Target, hydroxymethylpyrimidine/phosphomethylpyrimidine kinase from Bacillota: MKTVLSIAGTDPSGGAGIQADLKAMTMNGVFAMSAVTALVVQNTTGVKEIIEMTPAFLGAQIDAVFEDIPPDAVKIGMVASCRLIKKIAERLRIYQAKTLW

Starting antibody Fv, numbered sequentially along each chain: VH: EVQLQESGPSLVKPSQTLSLTCSVTGDLVSSGRRSWIRKFPGNKLEYMGYINPLARTFYHPSLKSRISITRDTSKNQYYLQLNSVTTEDTATYYCARGGLDYWGQGTSVTVSS VL: DIVLTQSPATLSVTPGDSVSLSCRASQSIYEGLHWYQQKSHESPRLLIKYAKQRLSGIPSRFSGSGSGTDFTLSINSVETEDFGMYFCQQAGPYLTTFGGGTKLEIK

In silico complex, binder last:
Amino acid sequence: MKTVLSIAGTDPSGGAGIQADLKAMTMNGVFAMSAVTALVVQNTTGVKEIIEMTPAFLGAQIDAVFEDIPPDAVKIGMVASCRLIKKIAERLRIYQAKTLW
Amino acid sequence: EVQLQESGPSLVKPSQTLSLTCSVTGDLVSSGRRSWIRKFPGNKLEYMGYINPLARTFYHPSLKSRISITRDTSKNQYYLQLNSVTTEDTATYYCARGGLDYWGQGTSVTVSS
Amino acid sequence: DIVLTQSPATLSVTPGDSVSLSCRASQSIYEGLHWYQQKSHESPRLLIKYAKQRLSGIPSRFSGSGSGTDFTLSINSVETEDFGMYFCQQAGPYLTTFGGGTKLEIK
Repeated sequence: MKTVLSIAGTDPSGGAGIQADLKAMTMNGVFAMSAVTALVVQNTTGVKEIIEMTPAFLGAQIDAVFEDIPPDAVKIGMVASCRLIKKIAERLRIYQAKTLW
Repeated sequence: EVQLQESGPSLVKPSQTLSLTCSVTGDLVSSGRRSWIRKFPGNKLEYMGYINPLARTFYHPSLKSRISITRDTSKNQYYLQLNSVTTEDTATYYCARGGLDYWGQGTSVTVSS
Repeated sequence: DIVLTQSPATLSVTPGDSVSLSCRASQSIYEGLHWYQQKSHESPRLLIKYAKQRLSGIPSRFSGSGSGTDFTLSINSVETEDFGMYFCQQAGPYLTTFGGGTKLEIK
């Protein structure tokens, strides 16, 4: 079974973000894991509020996954914060992770 | 509290198979990556390999032909088997969990005629 | 294959001295370097992750620095409980390489 880590924000409506990634990966027989970049107050009418993770907390989530079940590939969602993008890139270089777009 | 305890023979003859057990308490052996590490005389450490929660294994390339790591969830134990040992396999063997934040106390194994 | 070279092999100091332990990687490992302490008759203890991140419960006199190929563990004002072996380790999901160790001993 292939393993994939999705690094993205939440979408409580289930149509995008971590929720959509986990559903699509599972439907395709992939063991799906997640690292959350942001918690989002959202439904189908739009985004109302965002709590962004710190780079340290995002890094810790990525590390916890790699130290246990290293993913065969990593999918990166839309990430607007330069600080989070830099943290993600740092970890992917360390782990020599294969990326999916 | 999570505890890891190594057990097995302290003396093994060359060409034989070294078999060690790691007994896990306070945690499920199927939870978290389970590793074996050894420390040679002269204080050199070698990461030998792991078994992860999906039962996927990884072995150090230099050991790949001789090593097997397995687990028994009913006994809450995992195991190291190292075939065809030589005196160069004399070391202290440690079991460890996850990112190597939990280690057993180690068990000393001598390979000698 | 990454080789980690620790120096010096032995460092003899008096309690209260400040010291630096070196770990050099054969090629860049970015920030992916961990530090461990192993005292006599004990198992290794993780001190520093990712070159600079001291774990909770580790005294502030321990600090890590460096990136790429050159890494340093610093101990400001060595205490008697600090004597023992220190190892660096390459971070990674599959193959984990350790350095040869530095023995910190009382002068």

All structures and binding effects described here were predicted by a model, and none is an experimental finding.

## Candidate 1: VH G99P

For the VH G99P variant, predicted binding to the target improved. Glycine at this CDR-H3 position had only grazed target Glu67, whereas proline packed against it and may also have stiffened the loop. VL Tyr50 gained a hydrogen bond to Glu67 but left target Arg91, and VH Arg33 lost its backbone hydrogen bond to target Asp68. This candidate became the baseline.

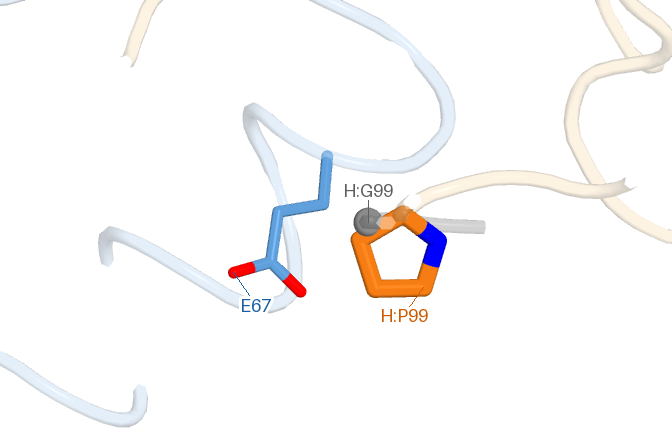
VH G99P beside target Glu67, with the old residue in gray, the new in orange and the target in blue. Throughout, dashed lines are the polar contacts of just the one model drawn; some don't hold up in repeat predictions, and the text doesn't count them.

## Candidate 2: VH G32D

With VH G32D in place, modelled binding fell sharply. The CDR-H1 glycine had lightly touched target Asp68, and aspartate brought a second negative charge close to it. Repulsion may have contributed, as may the loss of glycine's small size and backbone freedom. The baseline was retained.

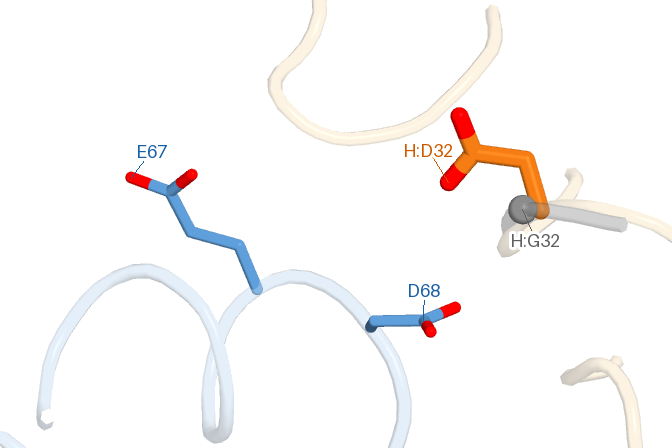
VH G32D with target Glu67 and Asp68.

## Candidate 3: VL G32R

VL G32R, in CDR-L1, was predicted to disfavor binding. Glycine had made marginal contact with target Ile94, while arginine formed a salt bridge with target Asp63 and both hydrogen-bonded to and rested against target Tyr95. Other contacts shifted, however, and the losses included the VL Lys49 salt bridge to target Glu67 and the VL Tyr50 hydrogen bond to Tyr95. These plausibly outweighed the gains, and the replacement was dropped.

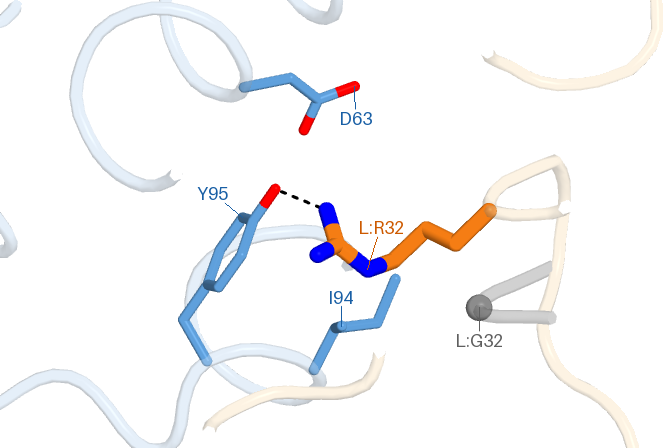
VL G32R with target Asp63, Ile94 and Tyr95.

## Candidate 4: VH R33K

Computed affinity following VH R33K stayed near that of the baseline. There, the CDR-H1 arginine only brushed target Phe66, Glu67 and Asp68. Lysine kept the positive charge beside this acidic patch and packed against Asp68, which may explain the tolerance. New contacts from VH Gly32 and VH Tyr50 brought no clear benefit, and arginine was kept.

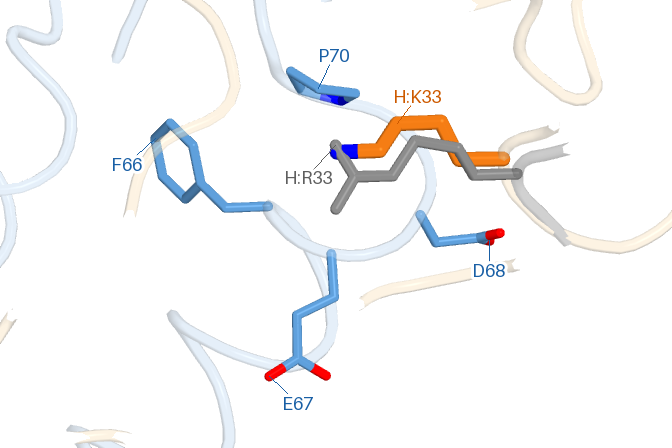
VH R33K with target Phe66, Glu67, Asp68 and Pro70.

## Candidate 5: VH L54F

Versus the baseline, VH L54F was predicted to bind far worse. The CDR-H2 leucine lay against the hydrophobic target residues Phe31 and Ile69. Phenylalanine kept both contacts and added target Thr3, so the contacts alone did not explain the decline. The larger, rigid ring may have fitted poorly, and leucine remained.

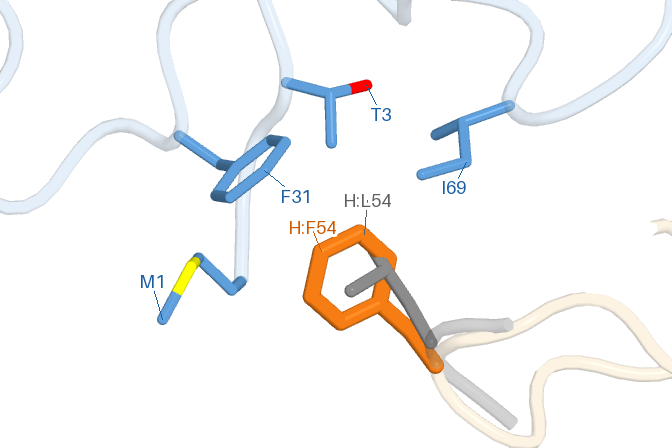
VH L54F with target Met1, Thr3, Phe31 and Ile69.

## Candidate 6: VL Y94K

For the VL Y94K variant, expected binding was essentially unchanged. The CDR-L3 tyrosine had rested on target Pro70, whereas lysine found no lasting partner. The ring's contact therefore appeared dispensable. The replacement was not carried forward.

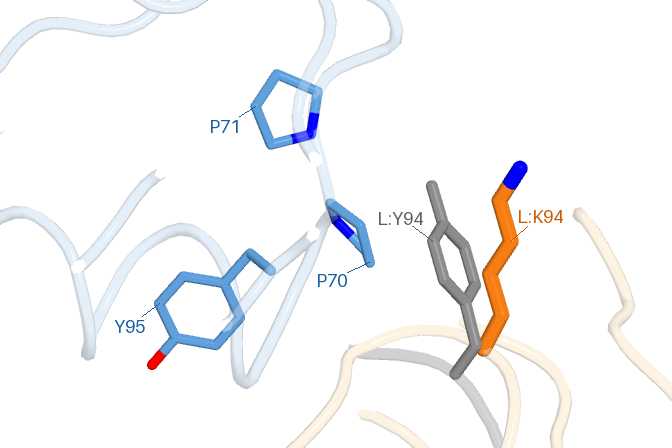
VL Y94K with target Pro70, Pro71 and Tyr95.

## Candidate 7: VH G32S

With VH G32S in place, predicted binding dropped steeply. Serine, like glycine, only skimmed target Asp68, and VH Arg33 regained its backbone hydrogen bond to that residue, so no lost contact accounted for the result. Because neutral serine and charged aspartate were both costly, this position probably depended on glycine's compactness or backbone geometry. Glycine stayed.

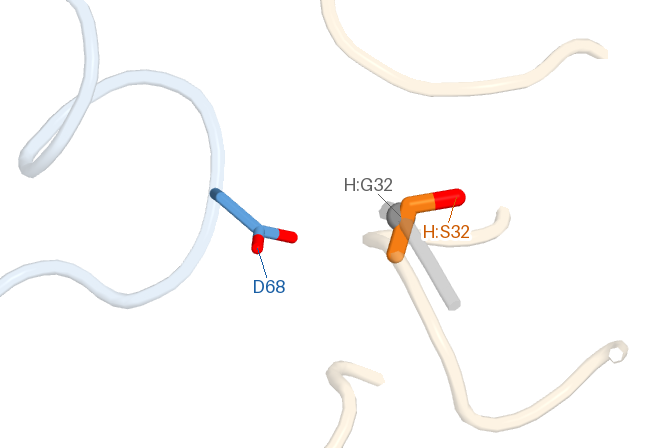
VH G32S with target Asp68.

## Candidate 8: VL Y30Q and Y94H

Together, VL Y30Q and VL Y94H favored binding in the model. In CDR-L1, tyrosine had spanned the target helix residues Glu90, Arg93 and Ile94, while the smaller glutamine contacted only Ile94. In CDR-L3, histidine preserved the ring contact with target Pro70. VH Arg33 gained a hydrogen bond to the backbone of target Phe66, which may have helped. Neither replacement could be credited alone, and both entered the baseline.

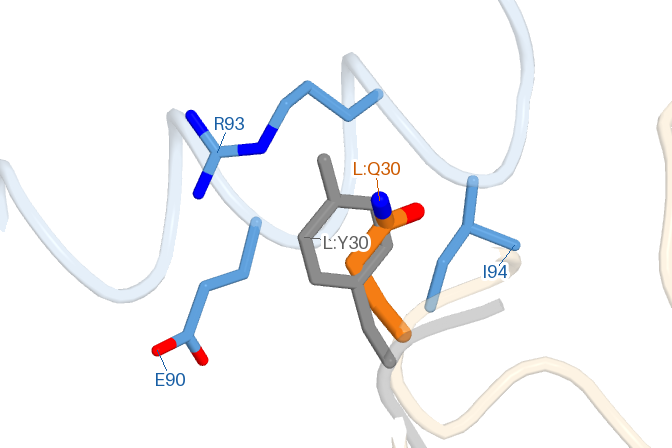
VL Y30Q with target Glu90, Arg93 and Ile94.

## Candidate 9: VL Q30Y and H94R

Predicted affinity decreased following VL Q30Y and VL H94R. The restored tyrosine reached target Arg93 as well as Ile94, but arginine gave up histidine's contact with target Pro70. VH Arg33 lost its bond to target Phe66, while VH Arg56 gained one to the backbone of target Met1. Lysine at VL 94 had shed the Pro70 contact without penalty, which hinted that VL 30 mattered, although the two replacements were not separated. Neither was kept.

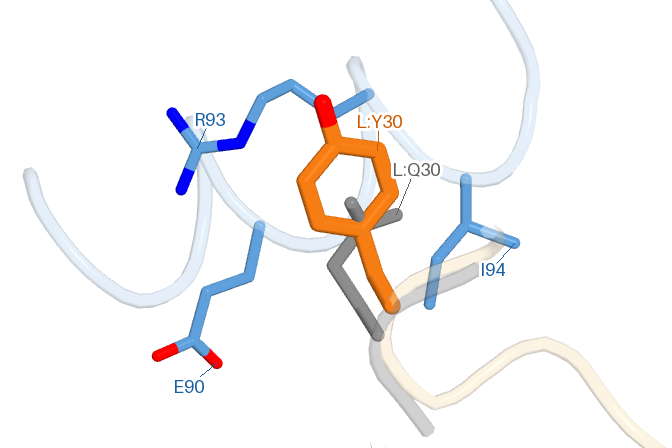
VL Q30Y with target Glu90, Arg93 and Ile94.

## Candidate 10: VH G98R and VL G92R

Versus the baseline, VH G98R with VL G92R was expected to bind much more weakly. In CDR-H3, arginine lost glycine's faint contact with target Glu67 and found no stable substitute. In CDR-L3, where glycine had grazed target Ile94 and Tyr95, arginine packed against both and formed a salt bridge with target Asp63, but also pressed against the positively charged target Arg91. Repulsion or distortion of either loop could have been responsible. Both replacements were discarded.

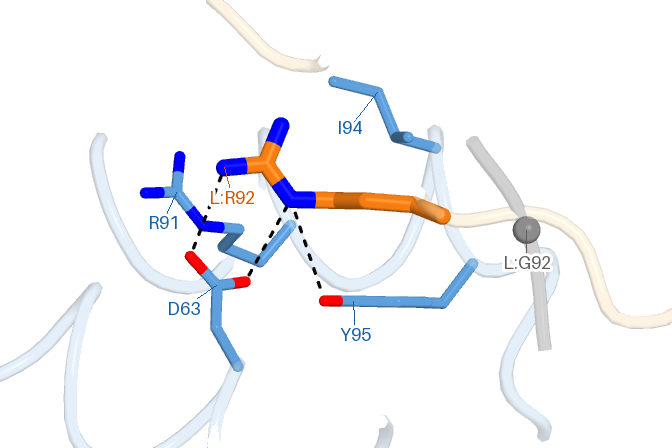
VL G92R with target Asp63, Arg91, Ile94 and Tyr95.

## Candidate 11: VH N52D

For the VH N52D variant, modelled binding improved. Asparagine and aspartate at this CDR-H2 position both made only slight contact with target Asp68, Ile69 and Pro70. Nearby, the VH Gly32 backbone gained a hydrogen bond to Asp68, VH Arg33 packed against the same residue, and VH Arg56 hydrogen-bonded to target Thr3. The benefit thus seemed indirect, perhaps because the carboxylate helped to orient these arginines. This candidate became the baseline.

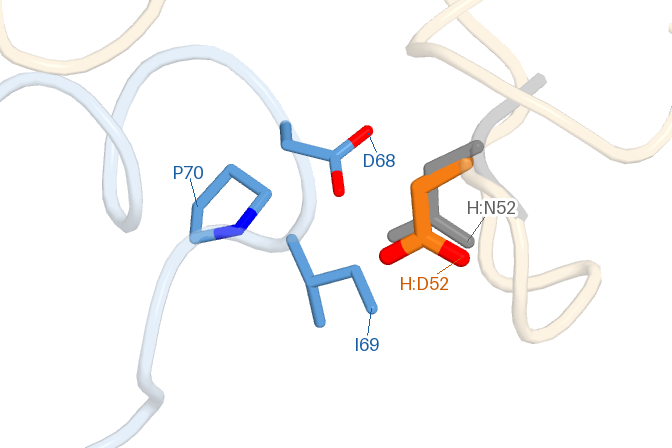
VH N52D with target Asp68, Ile69 and Pro70.

## Candidate 12: VH R56K

With VH R56K in place, computed binding stayed roughly level. The CDR-H2 arginine had hydrogen-bonded to target Thr3 and the backbone of target Pro70, whereas lysine bonded to the backbone of target Met1. Both formed a salt bridge with target Asp72, suggesting that charge mattered more than the particular hydrogen bonds. Arginine was retained.

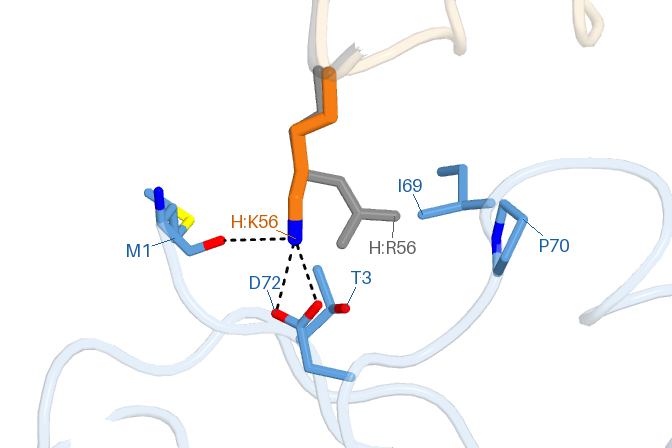
VH R56K with target Met1, Thr3, Pro70 and Asp72.

## Candidate 13: VH P53K

VH P53K, in CDR-H2, strongly disfavored predicted binding. Proline had sat against target Asp68 and Ile69, but lysine held only Ile69. VH Gly32 lost its bond to Asp68, and VH Arg33 traded its packing against target Glu67 and Asp68 for a hydrogen bond to the Asp68 backbone. A flexible side chain apparently could not replace the compact ring, even with a complementary charge. The baseline stood.

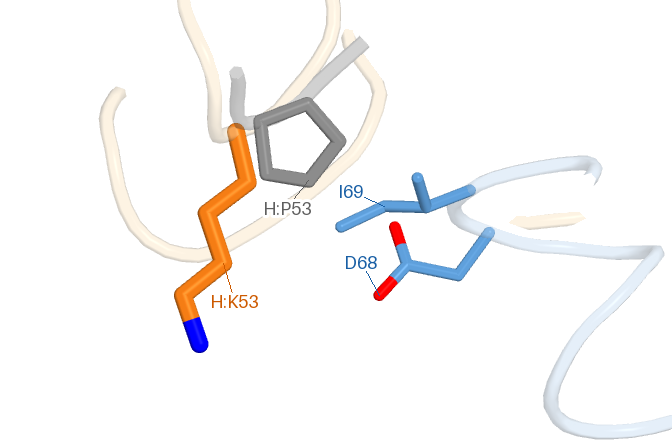
VH P53K with target Asp68 and Ile69.

## Candidate 14: VH P99M and VL E31M

Expected affinity decreased following VH P99M and VL E31M. Methionine in CDR-H3 still packed against target Glu67. Methionine in CDR-L1 removed a negative charge near target Glu90 but scarcely touched that residue or Ile94. The VL Lys49 salt bridge to Glu67 disappeared, as did contacts from VH Gly32 and VH Arg33 to target Asp68. Losing proline's rigidity may have loosened this region, but neither replacement was tested alone. Both were dropped.

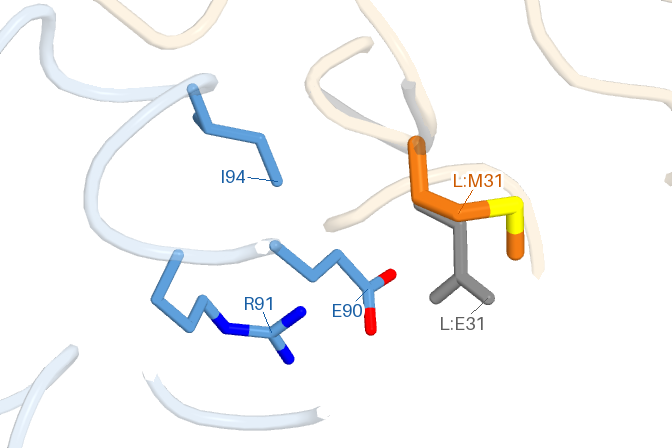
VL E31M with target Glu90, Arg91 and Ile94.

## Candidate 15: VH P53D

Versus the baseline, VH P53D was predicted to bind far worse. Aspartate kept the contact with target Ile69 but placed a like charge beside target Asp68, where proline had packed. Hydrogen bonds from VH Gly32 to Asp68 and from VL Gln30 to the target Ile94 backbone were lost. Since both charges fared badly here, losing proline's shape was a likelier common cause than repulsion. Proline was kept.

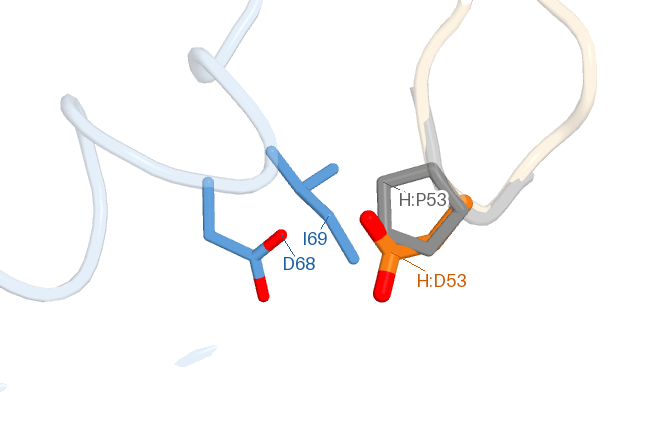
VH P53D with target Asp68 and Ile69.

## Final design and target preferences

Candidate 11 was the best design overall, carrying VH N52D, VH G99P, VL Y30Q and VL Y94H. It was predicted to bind far better than the starting antibody, and its interface was modelled with confidence.

Final sequence: VH: EVQLQESGPSLVKPSQTLSLTCSVTGDLVSSGRRSWIRKFPGNKLEYMGYIDPLARTFYHPSLKSRISITRDTSKNQYYLQLNSVTTEDTATYYCARGPLDYWGQGTSVTVSS VL: DIVLTQSPATLSVTPGDSVSLSCRASQSIQEGLHWYQQKSHESPRLLIKYAKQRLSGIPSRFSGSGSGTDFTLSINSVETEDFGMYFCQQAGPHLTTFGGGTKLEIK

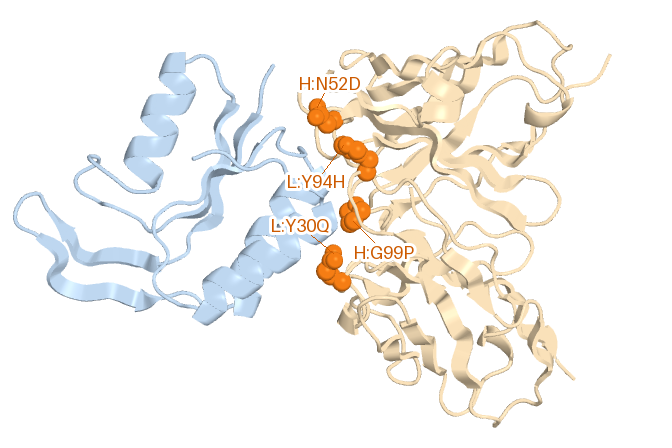
The final complex, with the target in pale blue, the binder in pale orange and side chains that differ from the start as orange spheres.

The predictions favored a close fit around target residues 66 to 70. VH Gly32, Arg33, Tyr50, Pro53 and Pro99 lined this stretch, apparently with indirect support from aspartate at VH 52. Leucine at VH 54 covered target Phe31 and Ile69. Either arginine or lysine served at VH 33, near target Asp68, and at VH 56, opposite target Asp72.

VL Lys49 paired with target Glu67, and both candidates that lost this salt bridge had weaker predicted binding. VL Tyr50 supplied aromatic packing and hydrogen bonds to target Glu67 and Tyr95, although neither VL position was varied. Glutamine at VL 30, against target Arg93 and Ile94, was favored jointly with histidine at VL 94.

The predictions argued against adding even a small side chain at VH 32, replacing VH Pro53 with either charge, or enlarging VH Leu54 to phenylalanine. They also disfavored arginine in place of glycine at VL 32, or at VH 98 and VL 92 together, despite the new salt bridges. Overall, they appeared to favor loop shape and fit over additional contacts.